Client: The target is a bacterial DUF523 domain-containing protein: MPVHRVLVSACLLGQPVRYDGGTVIVEGGILARWQMEGRIVPMCPEMAGGLPVPRLPAEIRGEGGGAAVLRGTARVVEHHGHDVTDAFVRGAQRALAAAQEAGVRVAVLTERSPSCGSAFLYDGSFSEQLLHGEGVTAALLRQHGIRVFSQHQLDEAARLLDALDHGELIPEA

The starting design is an 81-residue minibinder: NIAGMSVDEFEAQVEEWRASGELSPEGIYDAAIAEFMVIRERAHDAIERGENVPEARRELERAKELLREFEERYDRWKASQ

How does it sit?

Consultant: Mostly along its second helix. Binder Tyr29 and Asp30 meet target His80, Met37 lies against target Tyr19, and Glu41, His44, Asp45 and Glu48 gather around target Arg112. From helix 3, Leu60 and Lys64 reach target Glu128. All structures and outcomes here are computed, not measured.

Client: What do D30R and H44R do in the first trial?

Consultant: The variant ranks worse. Asp30 had hydrogen-bonded to target His80, while His44 nestled against target Arg112, Tyr122 and Leu130. An arginine beside target Arg112 may be repelled, but no reliable pose emerges, and either mutation could be responsible.

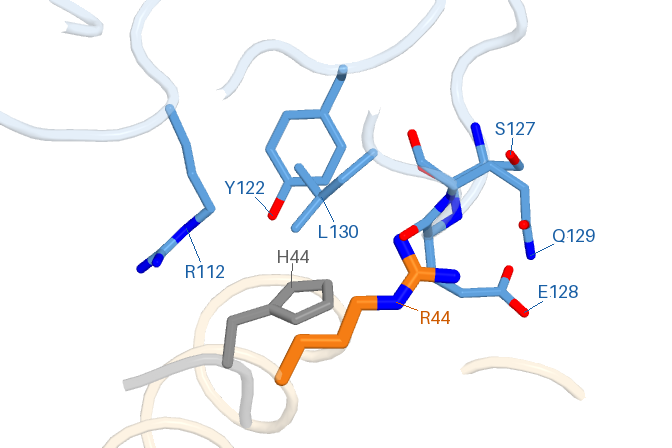
H44R overlaid on the earlier pose, old side chain gray and new orange, with target residues including Arg112, Tyr122 and Leu130 in blue. Dashes in these pictures mark polar contacts in a single prediction; some don't hold up in repeat predictions, and the text doesn't count them.

Client: And M37H with D45E, both on helix 2?

Consultant: Predicted binding is reduced. Met37 had rested on target Tyr19, Pro57 and Phe126, and Asp45 formed a salt bridge with target Arg112. Histidine is more polar and glutamate longer, but the variant's placement is too uncertain to show what matters.

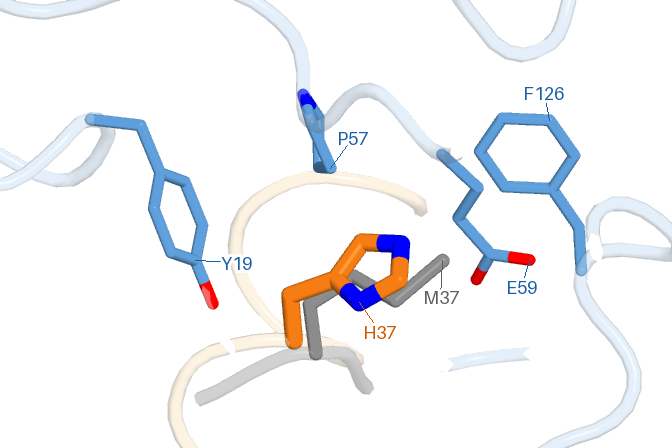
M37H beside target Tyr19, Pro57 and Phe126.

Client: What about shortening an acid with E48D?

Consultant: Predicted binding is essentially unchanged. Aspartate keeps the salt bridge to target Arg112 and the hydrogen bond to target His152, also leaning against that ring. Either acid seems to serve, and the start remains the working design.

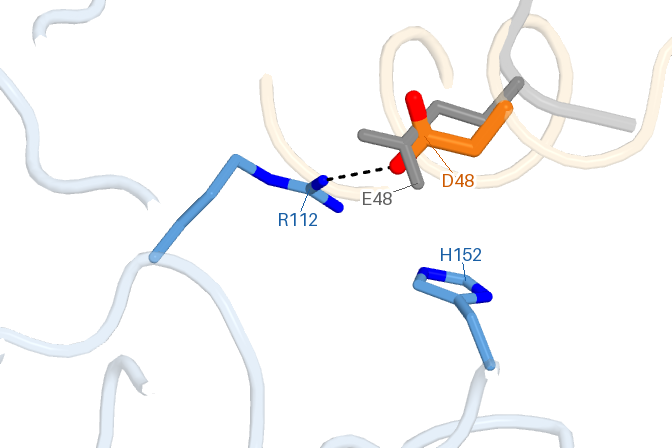
E48D with target Arg112 and His152.

Client: How does F36V fare?

Consultant: It comes out behind in the prediction. Phe36 had lain against Ser127 in a target loop. Valine may be too short to reach, and its branching suits helices less, though there is no dependable pose to check.

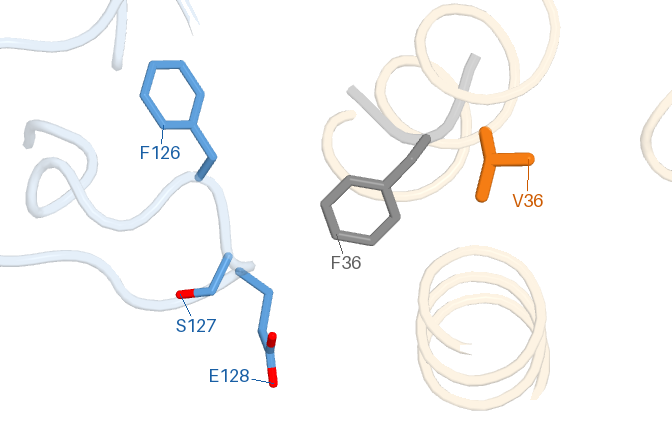
F36V overlaid on the earlier pose, near target Phe126, Ser127 and Glu128.

Client: What happens with A34N and M37H together?

Consultant: That variant ranks far better and becomes the working design. Ala34 only grazed target Tyr19; asparagine also brushes target Arg55, Leu56 and Pro57. His37 stays against target Tyr19 and Pro57, but loses methionine's backbone hydrogen bond and its contact with target Phe126. These contacts hardly explain so large a gain, and neither mutation is tested alone.

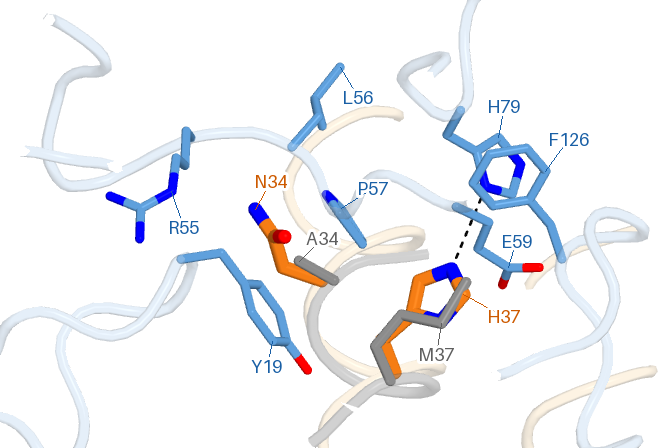
A34N and M37H near target Tyr19, Arg55, Leu56 and Pro57.

Client: And F36V paired with E48R?

Consultant: It falls far behind in the prediction, with no trustworthy pose. Besides removing the ring beside target Ser127, it puts a positive charge where Glu48 paired with target Arg112. Repulsion plausibly adds to the cost seen with F36V alone.

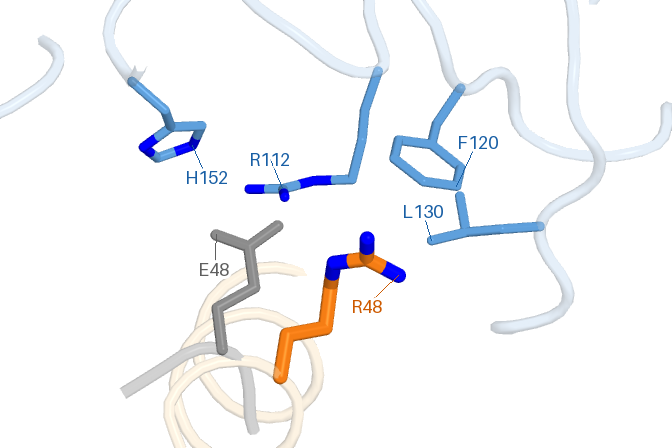
E48R overlaid on the earlier pose, near target Arg112 and His152.

Client: What does A43Y do on helix 2?

Consultant: Predicted binding is improved, so it joins the working design. Alanine had no consistent target contact, whereas tyrosine reaches target Glu128, probably widening the contact surface.

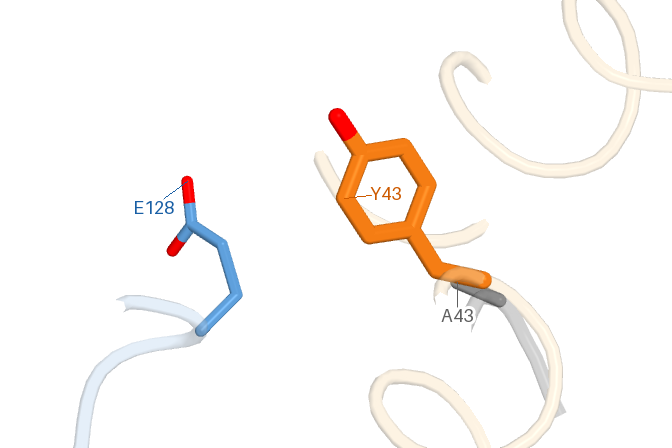
A43Y beside target Glu128.

Client: How about two tryptophans, D30W and H37W?

Consultant: The pair ranks far worse. Trp30 still touches target Leu56 but loses the hydrogen bond to target His80. Trp37 spreads onto target Ala58, Glu59 and Phe126 and hydrogen-bonds to target His79. The lost bond or awkward bulk may outweigh that extra contact.

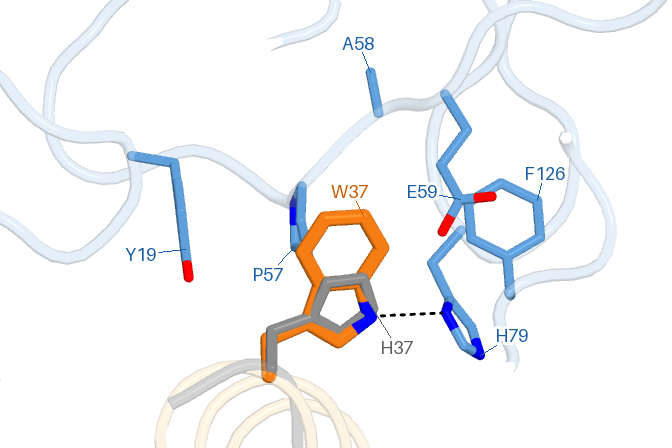
H37W among target Tyr19, Pro57, Glu59, His79 and Phe126.

Client: And F70V, on helix 3?

Consultant: It comes out ahead in the prediction and is carried forward. Neither side chain has a lasting contact with the target. Elsewhere, His37 gains a hydrogen bond to target Tyr19 and contact with target Tyr122, so the effect may be indirect, through how the helices settle.

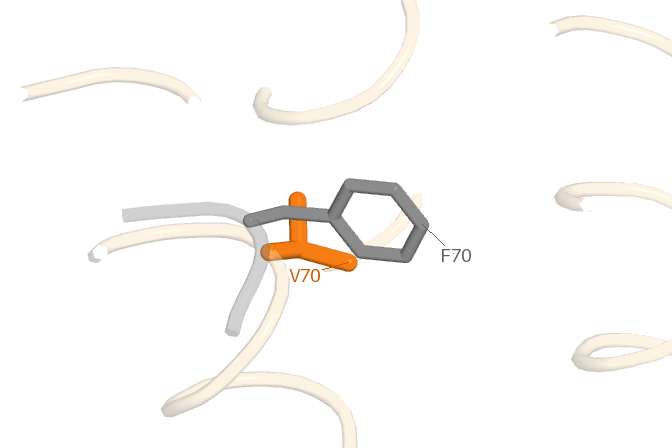
F70V, with no target residue close enough to draw.

Client: What comes of Y29L?

Consultant: It is predicted to bind more weakly. Leucine still meets target His80, but His37 loses its hydrogen bond to target Tyr19. An aromatic ring against the target's histidine may seat helix 2 better.

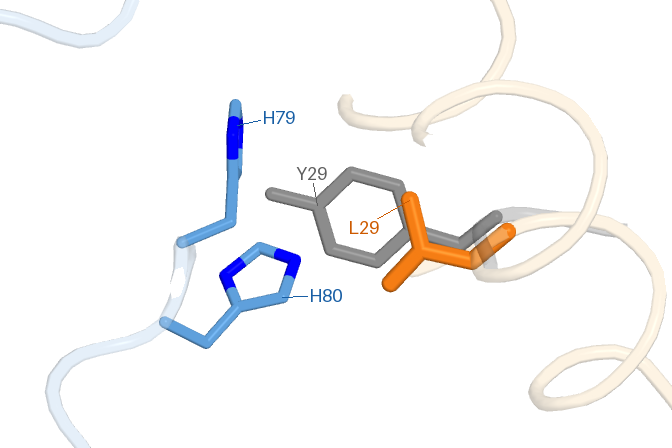
Y29L near target His79 and His80.

Client: What about the trial combining L60F and K64R on helix 3?

Consultant: Predicted binding is greatly reduced. As before, position 60 touches target Glu128 and position 64 forms a salt bridge with it. Phe36 loses target Ser127, although an unfavorable approach of Glu61 to target Glu128 also disappears. The larger side chains may shift the fit, but the contacts leave the size of the drop unexplained.

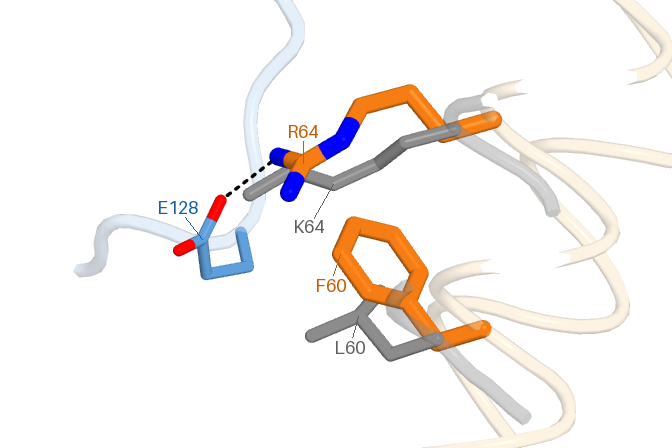
L60F and K64R beside target Glu128.

Client: How does E41D compare?

Consultant: It ranks worse. Aspartate keeps the salt bridge to target Arg112 and the hydrogen bond to target Tyr122, even adding a bridge to target Arg18. However, neither it nor His37 now rests against that tyrosine, and His37 loses its bond to target Tyr19. Glutamate's length seems to matter.

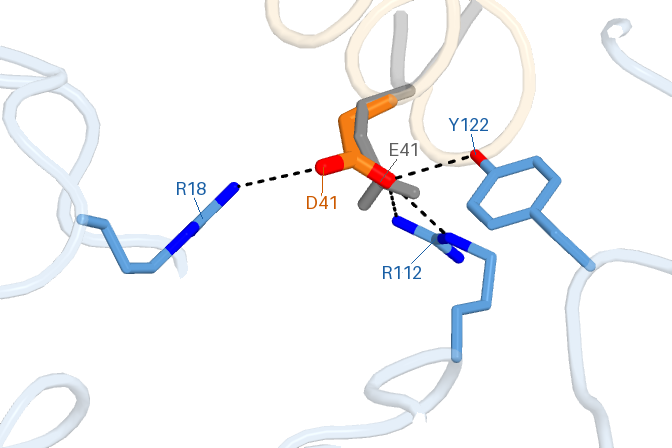
E41D with target Arg18, Arg112 and Tyr122.

Client: And Y29K?

Consultant: This comes out behind in the prediction. Lysine only skims target His80, where tyrosine sat snugly. Asp30 loses its hydrogen bond to that histidine while binder Glu71 gains one, apparently without making up for the missing ring.

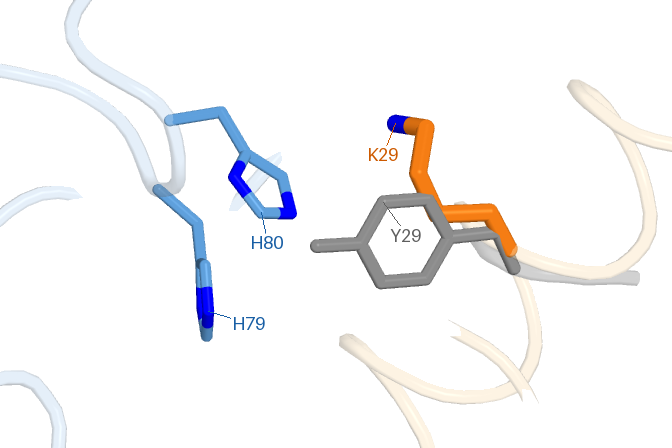
Y29K near target His79 and His80.

Client: What do D30S and H44K do together?

Consultant: They rank far worse, and the binder cannot be placed confidently. Serine removes the acid that bonded to target His80, and lysine replaces the ring beside target Arg112. This trial cannot separate their effects.

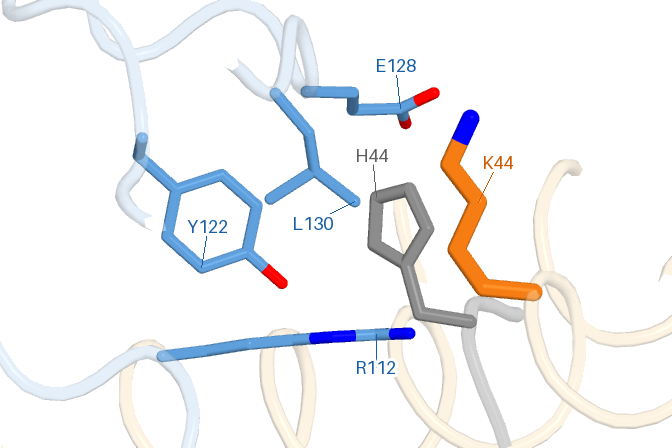
H44K among target Arg112, Tyr122, Glu128 and Leu130.

Client: How about E41I?

Consultant: It is predicted to bind far more weakly. No reliable pose results, but isoleucine can supply neither glutamate's salt bridge to target Arg112 nor its hydrogen bond to target Tyr122, a likely reason.

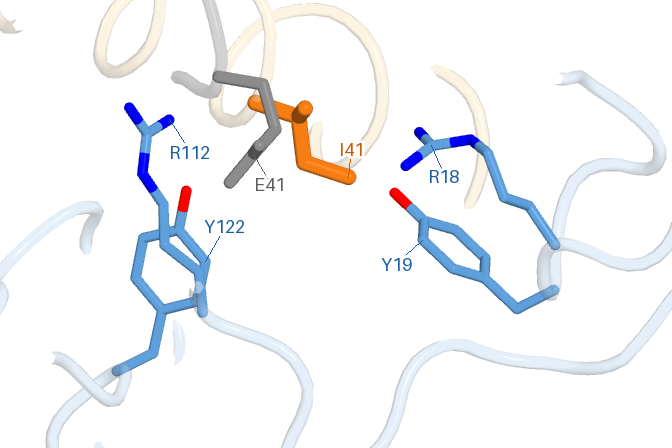
E41I near target Arg18, Tyr19, Arg112 and Tyr122.

Client: And H44K alone?

Consultant: It ranks far worse, so it needs no help from D30S to do so. His44 had fitted against target Arg112, Tyr122 and Leu130 and hydrogen-bonded to the backbone of target Glu128. The new pose is uncertain, but a flexible, positive chain probably suits that niche less than a compact ring.

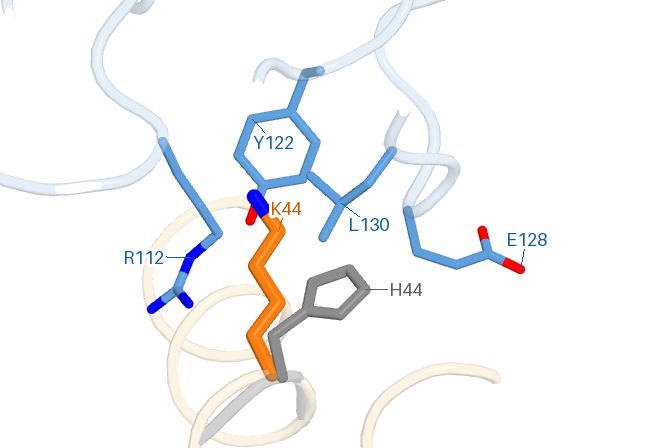
H44K overlaid on the earlier pose, with target Arg112, Tyr122, Glu128 and Leu130.

Client: Which design is best overall?

Consultant: The one carrying A34N, M37H, A43Y and F70V, which ranks far better than the start and has a confidently predicted interface: NIAGMSVDEFEAQVEEWRASGELSPEGIYDAAINEFHVIRERYHDAIERGENVPEARRELERAKELLREVEERYDRWKASQ

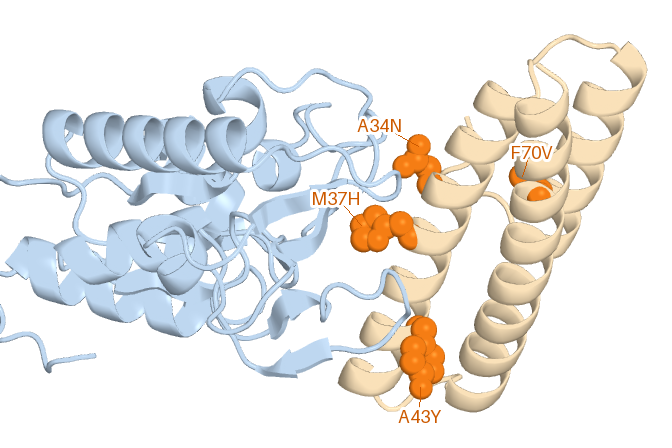
The final complex, target pale blue and binder pale orange, with side chains that differ from the start as orange spheres.

Client: So what does this target want from a binder?

Consultant: The predictions favor a helix presenting acids to target Arg112: glutamate at 41, aspartate at 45 and either at 48, with histidine at 44. They favor aromatic rings at 29, 36 and 43, against target His80, Ser127 and Glu128 respectively. Asn34 and His37 do well together near target Tyr19, as does valine at 70, away from the interface. Asp30 bonds to target His80 and Arg40 to target Glu59, though neither is tested alone.

The predictions disfavor positive charges near target Arg112, a shorter or hydrophobic residue at 41, and added bulk at the pairs 30 and 37 or 60 and 64.